The target is a cyclic-phosphate processing receiver domain-containing protein from Bacillales.

Target sequence: MSLNVFLDDARPCPAGFTAARNFAECILLLEEFEVNVLSLDHDLGENKTGYDVAQWLVNHTRWPNEVFLHSSSLASRDKMYQLLVRHAPGHVTVHPGPIS

Starting nanobody, numbered sequentially along the chain: QVQLQESGGGLVQAGGSLRLSCTYSGQTSSLNIIGWFRQAPGKERETVATIRPRSGRTQYADAVKGRFTISRDNAKDTVYLEMNSLKPEDTAVYYCASVSRPEGGGYKINWGQGTQVTVSS

Structure prediction before any mutation:
């Protein structure tokens, strides 16, 4: 069974998604479930950010099928995008922006 | 909602053992995963061990493999973390957490209040 995960400390979670409200919650879901879509915010209201989740993906073999980036900061999205697209396995699609 | 209550924390000497308990209640039929996490001072919260209540499947962080055991008692709605060969590096607040899917909703993550484990050298 696969999940769609929305990493955001504050925004309402879209229909069909499971909310992760911080770094630890997101890692829990990535470790324990097959994740289909992961949508990342950058700022999480704590020391860890969505960039740290992106780095975690780079260091592990548990990639979602698709990654979206929904941070309102263009700079933050670009940083996460460049890291992810450089390291993503061939079957993984990394999108530079939010789910449309 | 699933409610979680941790207990069993305390002070123990290095090399010692301790057993943590997490009693869960509420809408437990929707419970998919329950587990233990820890947060040491100045560090981020990290996974220690998880169990899937239905299948009994377990997973462990590398740092605790061979020393810690997660288990479940269905009759008591309780998950245990048996911690052996404790090291000062295991000192942290230990949290119980659950992942559940309430009827008509998406998955929800719930956290307990935490219990302190201190391992003295």
């Amino acid at each position: 069974m696969s999940l769609n995960v929305f990493l955001d400390d504050a925004r309402p979670c879209p229909a069909g998604f499971t909310a992760a409200r911080n770094f630890a919650e997101c890692i829990l879901l990535l470790e324990e479930f097959e994740v289909n879509v992961l949508s990342l915010d950058h700022d999480l209201g704590e020391n860890k950010t969505g960039y740290d989740v992106a780095q975690w993906l780079v260091n592990h073999t548990r990639w979602p099928n698709e990654v979206f980036l929904h941070s309102s900061s263009l700079a933050s999205r670009d940083k996460m995008y460049q890291l992810l697209v450089r390291h993503a396995p061939g079957h993984v699609t990394v999108h530079p922006g939010p789910i449309s | 909602q699933v409610q979680l209550q941790e207990s069993g924390g305390g002070l123990v000497q290095a090399g010692g053992s301790l057993r943590l308990s997490c009693t869960y209640s509420g809408q437990t039929s929707s419970l998919n995963i329950i587990g233990w996490f820890r947060q040491a001072p100045g560090k981020e919260r990290e996974t220690v061990a998880t169990i899937r209540p239905r299948s009994g499947r377990t997973q462990y962080a590398d740092a605790v493999k061979g020393r810690f055991t997660i288990s479940r008692d269905n009759a008591k709605d309780t998950v245990y973390l048996e911690m052996n060969s404790l090291k000062p590096e295991d000192t942290a607040v230990y949290y119980c957490a659950s992942v559940s899917r309430p009827e008509g909703g998406g998955y929800k993550i719930n956290w307990g209040q935490g219990t302190q484990v201190t391992v003295s050298s």

The structures and outcomes here are all computed, so each verdict reflects a prediction about the interface and none comes from a lab measurement.

The first design makes the mutation R101L in the nanobody's CDR3, and predicted binding is reduced. The original arginine only grazes the target's M1, while the leucine settles against it. A greasy side chain next to methionine looks like a sensible match, so the contacts don't explain the loss. Arginine may offer something less direct, such as a positive charge near an acidic target. The starting nanobody remains the baseline.

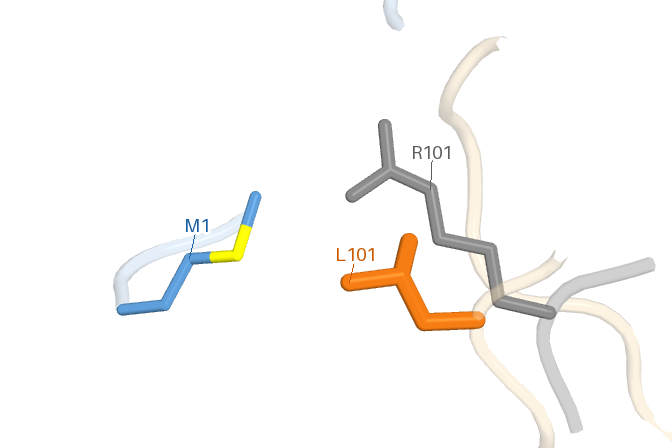
R101L beside the target's M1, with the old side chain in gray, the new one in orange and target residues in blue. Throughout, dashed lines are the polar contacts of just the one model drawn; only those that persist from model to model count as bonds in the text.

Putting tyrosine at the same position, R101Y, reduces predicted binding sharply. The light touch between arginine and the target's M1 has nothing to be compared with, because the new complex can't be placed with confidence. Tyrosine and leucine differ in shape, but both remove a long, flexible, charged side chain, which may be what matters. R101 stays.

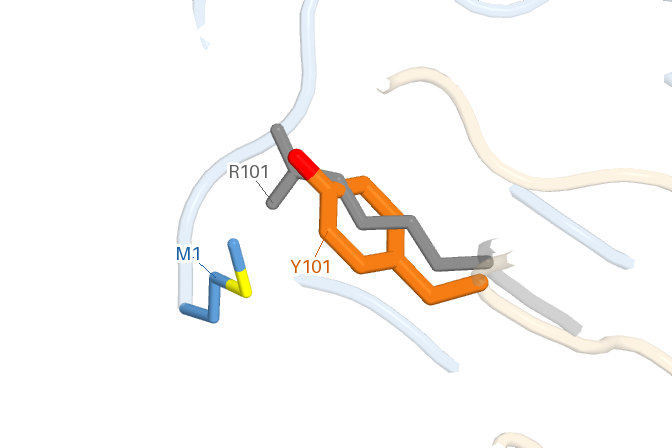
R101Y, shown with the target's M1.

V99P, also in CDR3, brings a large drop in predicted binding. The baseline's valine rests against the target's L28 and F33, a hydrophobic pair well suited to a small branched side chain. With proline, no reliable pose emerges. Proline restricts the backbone and lacks an amide hydrogen, so it could disturb the base of the loop as well as the local fit. The valine is retained.

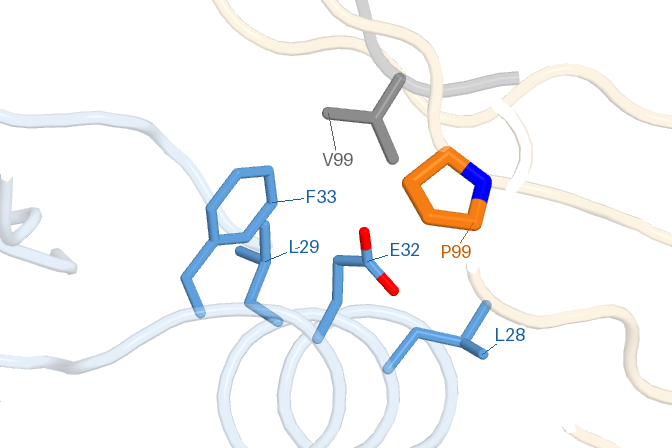
V99P, with the target's L28, L29, E32 and F33.

The next design combines T50Y+V99L, and its predicted binding is reduced. In the baseline, T50 of CDR2 lies against the target's E32 and hydrogen bonds to it, while V99 meets the target's L28 and F33. Both replacements are bulkier, and the resulting pose is too uncertain to read. Crowding is a plausible cause, though either mutation could be responsible. Neither is kept.

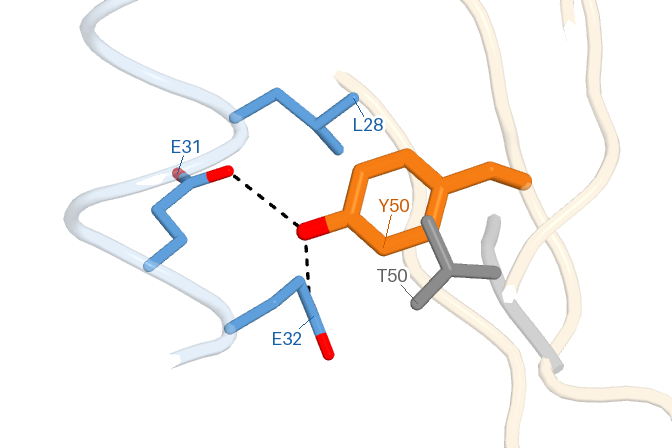
The T50Y mutation from this pair, near the target's L28, E31 and E32.

With T50L+Y107D, predicted binding falls steeply. Leucine can't make the threonine's hydrogen bond to the target's E32. Over in CDR3, aspartate replaces a ring that lies across the target's M1, L3, T18 and F33, putting a short, charged group on a mostly nonpolar patch. Either change could be costly, and without a trustworthy pose the two can't be told apart. The baseline stands.

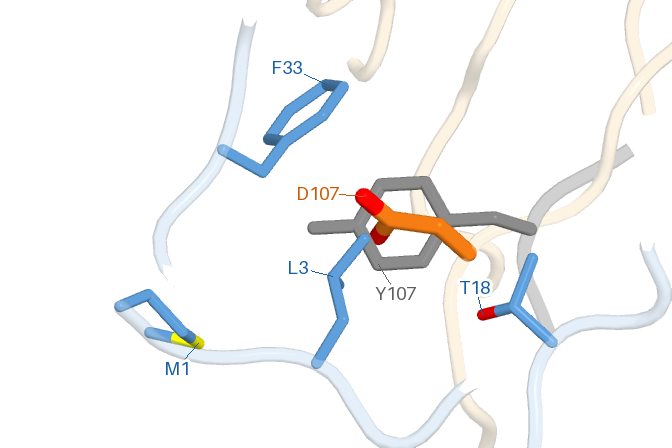
Y107D from this design, with the target's M1, L3, T18 and F33.

L31V, in CDR1, improves predicted binding. Neither leucine nor valine keeps a steady contact with the target here. The visible differences are elsewhere: the nanobody's framework residue E44 now lies against the target's E46 and hydrogen bonds to N47, including its backbone. The valine may adjust the loop or how the whole nanobody sits, but the contacts offer no direct explanation. L31V becomes part of the baseline.

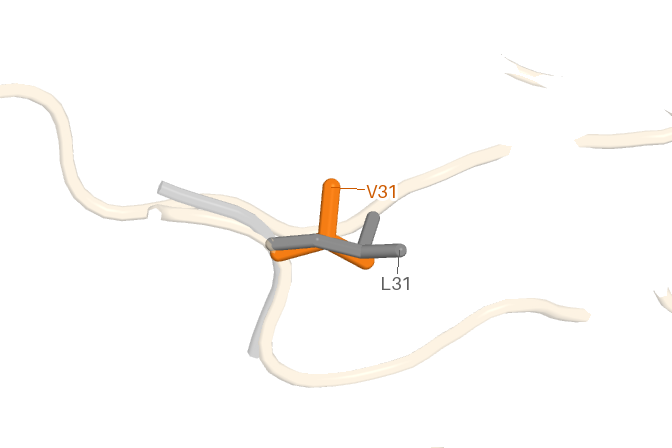
L31V, with no target residue close enough to be drawn.

Predicted binding is essentially unchanged by G105N in CDR3. The glycine has no lasting contact with the target, and the asparagine just brushes its G16. Meanwhile, the nanobody's E44 moves away from the like-charged E46 on the target and loses its hydrogen bond to the backbone of N47. These small shifts may cancel out, or may simply matter little. The baseline keeps its glycine.

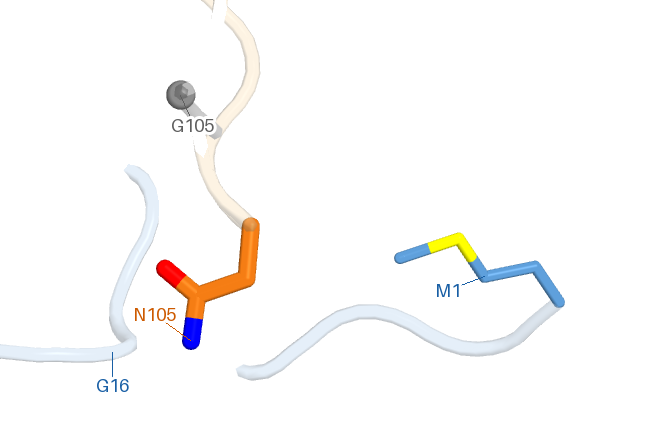
G105N near the target's M1 and G16, with the old binder laid onto the new pose.

T50S, in CDR2, reduces predicted binding. Serine still hydrogen bonds to the target's E32, and the nanobody's R45 even picks up a contact with the target's A24. Because this mutation comes alone, it shows that a hydroxyl at position 50 is not enough. Threonine's extra methyl group may hold that hydroxyl in a useful orientation or fill a little space beside it. T50 is left in place.

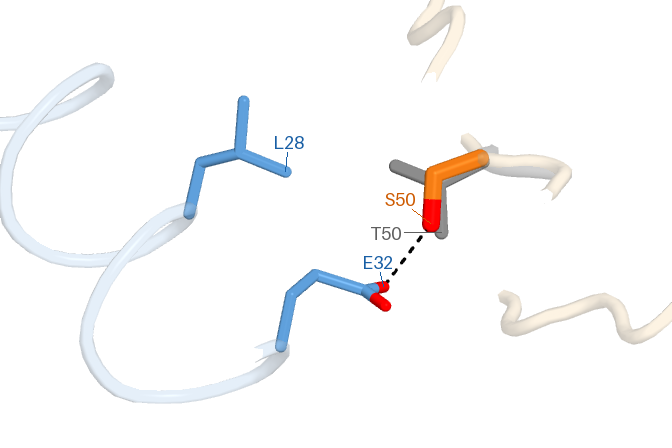
T50S, with the target's L28 and E32.

Changing CDR3 by G106V leaves predicted binding improved. Where glycine makes only glancing contact with the target's T18, valine nestles against G16 and F17 in the neighboring target loop. A compact nonpolar side chain can cover surface that glycine leaves bare, and it also limits the backbone's freedom. Both effects could contribute. The baseline now carries L31V+G106V.

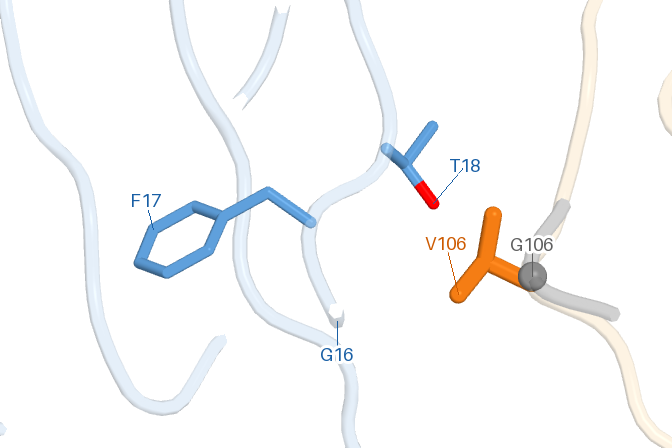
G106V beside the target's G16, F17 and T18.

For T50H+R101D, predicted binding is greatly reduced. Histidine preserves a hydrogen bond to the target's E32 and presses against both L28 and E32, while the nanobody's F37 gains a contact with the target's A24. In CDR3, the arginine that now rests on the target's M1 gives way to an aspartate with no stable contact. The charge reversal is a reasonable suspect, since the other replacements of R101 also fare poorly, but histidine may share the blame. Both mutations are dropped.

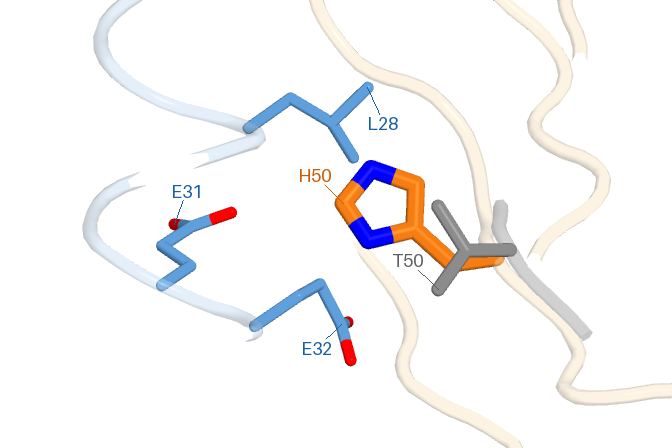
T50H from this pair, with the target's L28, E31 and E32.

N32V+P102I pairs a CDR1 mutation with one in CDR3, and predicted binding improves. The nanobody's N32 has no steady partner, whereas valine reaches just far enough to touch the target's F33. Position 102 makes no consistent contact as either proline or isoleucine. Farther away, the nanobody's E44 gains a salt bridge to the target's K48, leaves the like-charged E46 and loses its hydrogen bond to the backbone of N47.

More nonpolar cover for the target's F33, a changed CDR3 backbone or better charge pairing could each help. Neither mutation is tested alone, so the credit belongs to the pair, and both join the baseline.

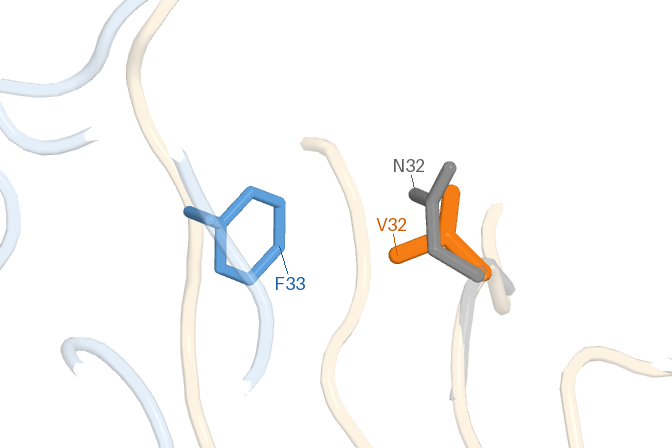
N32V from this design, beside the target's F33.

Next comes I33V+G105M, again in CDR1 and CDR3, with improved predicted binding. The nanobody's V33 keeps the isoleucine's contacts with the target's E32 and F33, and its neighbor V32 now sits more firmly against that phenylalanine. At position 105, a glycine that skims the target's M1, S2, L3, G16 and T18 becomes a methionine lying along M1, S2 and L3. A long, flexible, nonpolar side chain seems well suited to this end of the target chain, though its effect can't be separated from that of I33V.

The nanobody's E44 also shifts again, losing the salt bridge to the target's K48, hydrogen bonding to N47 and returning near E46. That salt bridge is evidently not required for a better prediction. Both mutations are carried forward.

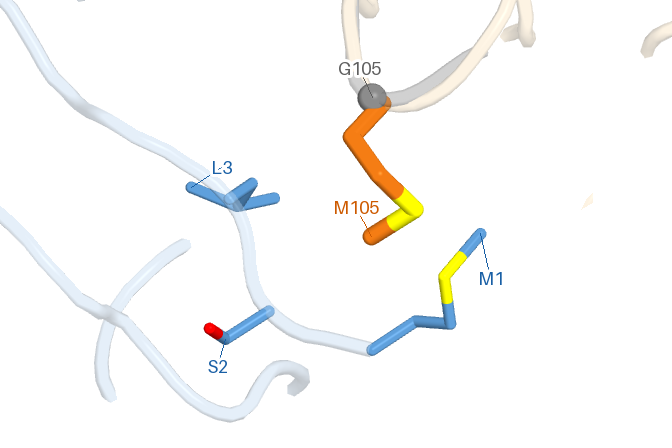
G105M from this pair, with the target's M1, S2 and L3.

Predicted binding is reduced for T50I+I109T. Isoleucine at position 50 leans on the target's L28 and E32 but can't hydrogen bond to the glutamate. In CDR3, I109 spans the target's E25 and L29, while the smaller, more polar threonine reaches only E25. The design thus gives up a polar contact at one site and a hydrophobic one at the other, and either could account for the decline. A new backbone hydrogen bond between the nanobody's M105 and the target's T18 doesn't rescue it, and the baseline holds.

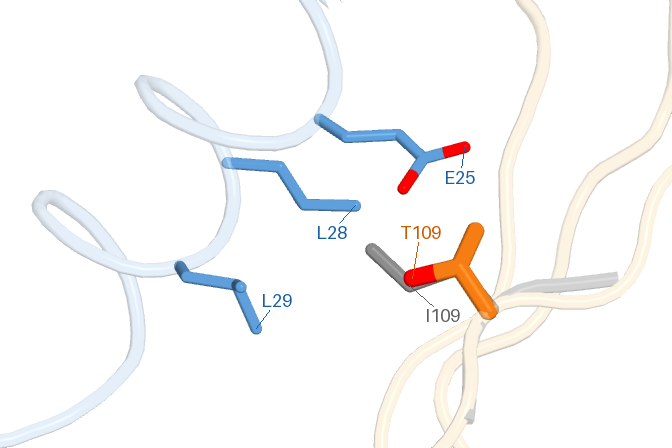
I109T from this design, with the target's E25, L28 and L29.

V33N+M105L reduces predicted binding by a wide margin. The asparagine in CDR1 gains a hydrogen bond to the target's E32 but loses the valine's contact with F33. The leucine in CDR3 still touches the target's M1 and makes a backbone hydrogen bond to T18, yet it no longer covers S2 and L3. The new hydrogen bonds seem a poor trade for the lost packing, although the cost can't be divided between the mutations. V33 and M105 both stay.

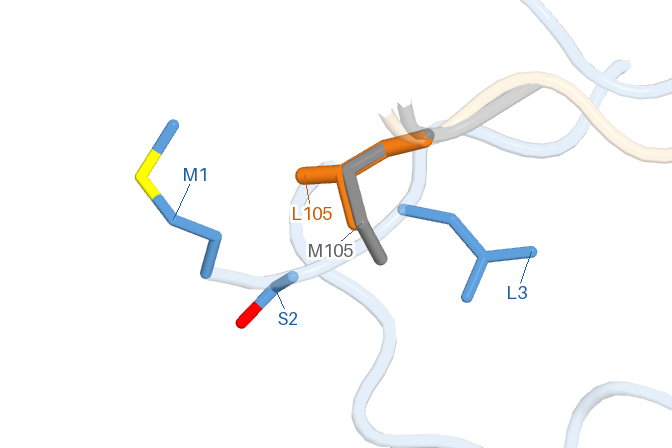
M105L from this pair, with the target's M1, S2 and L3.

A large reduction in predicted binding follows V33T+Y107S. Threonine is close to valine in shape but more polar, and it touches the target's E32 without reaching F33. Serine at position 107 keeps the contact with the target's L3 and the backbone hydrogen bond to T18, but it too lets go of F33. Elsewhere, the nanobody's V99 picks up the target's L29, and M105 leaves the target's M1 for N4, where it also forms a hydrogen bond between backbones. Uncovering the target's F33 from both sides is the likeliest reading of the loss. The pair is discarded.

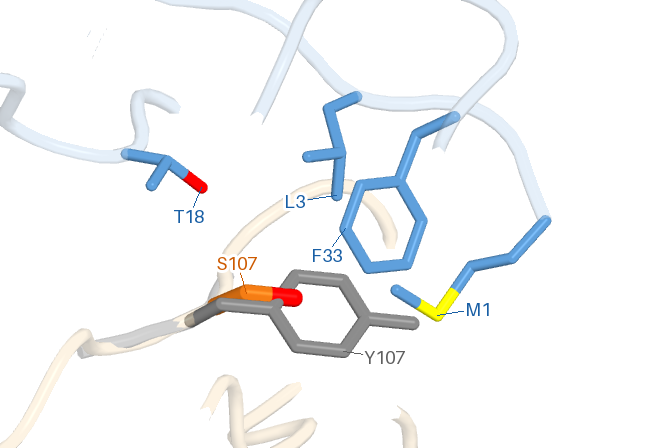
Y107S from this design, with the target's M1, L3, T18 and F33.

Under V33S+Y107N, predicted binding is strongly reduced. The baseline's V33 contacts the target's E32 and F33, and its Y107 contacts the target's L3 and F33, with a backbone hydrogen bond to T18. The new complex is too uncertain to show what survives. Once more, polar side chains replace nonpolar surface around the target's F33, which fits the previous result without isolating either position. The baseline is unaltered.

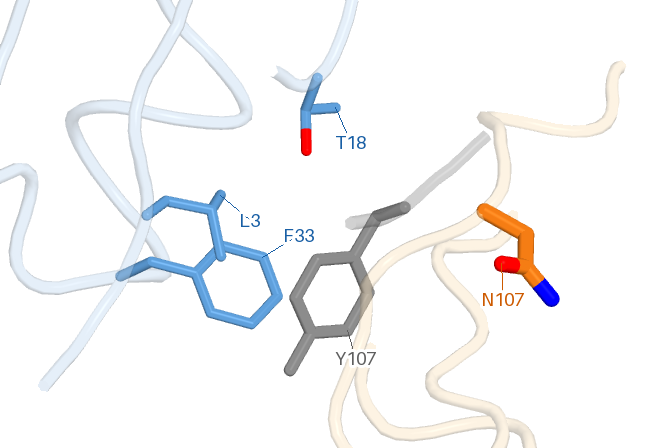
Y107N from this pair, with the target's L3, T18 and F33.

Y107F on its own leaves predicted binding about the same. Phenylalanine matches the tyrosine's contacts with the target's L3 and F33, and the backbone hydrogen bond to T18 remains. The tyrosine hydroxyl therefore appears dispensable. Set beside the designs carrying aspartate, serine or asparagine here, this suggests that the ring is the useful part. The baseline keeps Y107.

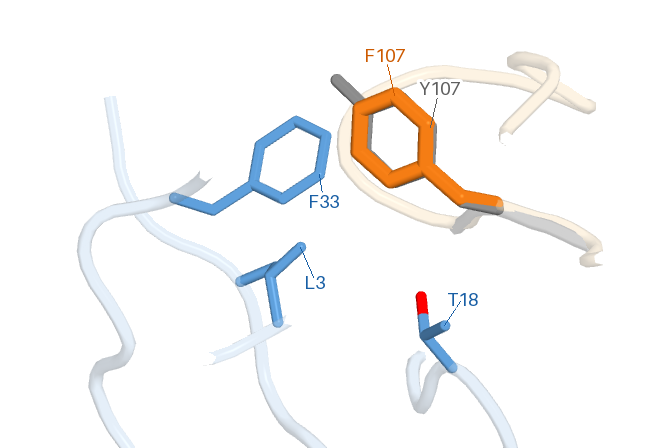
Y107F, with the target's L3, T18 and F33.

The best design overall carries L31V+N32V+I33V+P102I+G105M+G106V. Its predicted binding is far better than that of the starting nanobody, and its interface is modelled with confidence.

Final nanobody: QVQLQESGGGLVQAGGSLRLSCTYSGQTSSVVVIGWFRQAPGKERETVATIRPRSGRTQYADAVKGRFTISRDNAKDTVYLEMNSLKPEDTAVYYCASVSRIEGMVYKINWGQGTQVTVSS

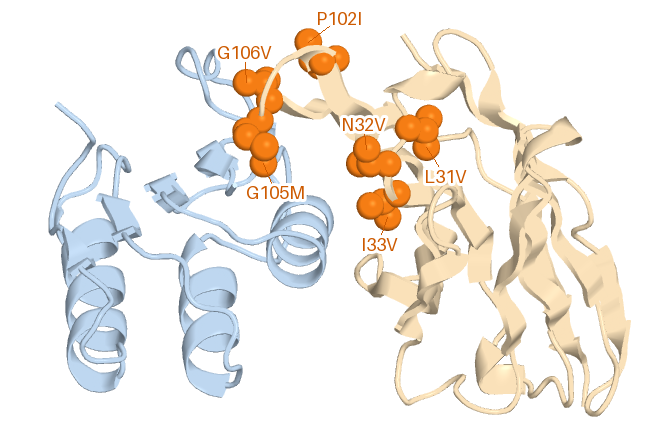
The whole final complex, with the target in pale blue, the binder in pale orange and the side chains that differ from the start as orange spheres.

For this target, the predictions favor nonpolar cover around its F33 and the nearby L3, L28 and L29. The nanobody supplies it through small branched side chains at V32, V33 and V99, an aromatic ring at position 107, where tyrosine and phenylalanine do about equally well, and I109, with framework F37 resting on the target's L28. CDR3 extends that cover with a flexible M105 along the target's M1, S2 and L3, and a compact V106 against its G16.

The favored polar contacts center on the target's glutamates. The nanobody's T50 hydrogen bonds to E32, its R52 adds a salt bridge and a hydrogen bond to that residue's backbone, and its W111 hydrogen bonds to E25. Threonine at position 50 and arginine at 101 look worth keeping, since every design that replaces either does worse. Valine is preferred over leucine at position 31, for reasons the contacts leave open.

The predictions argue against proline at position 99 and, less certainly because those mutations come in pairs, against extra bulk at 50 or 99 and polar side chains at 33, 107 or 109. Above all, they favor keeping the target's hydrophobic patch covered, since designs that gain hydrogen bonds while giving up that packing have reduced predicted binding.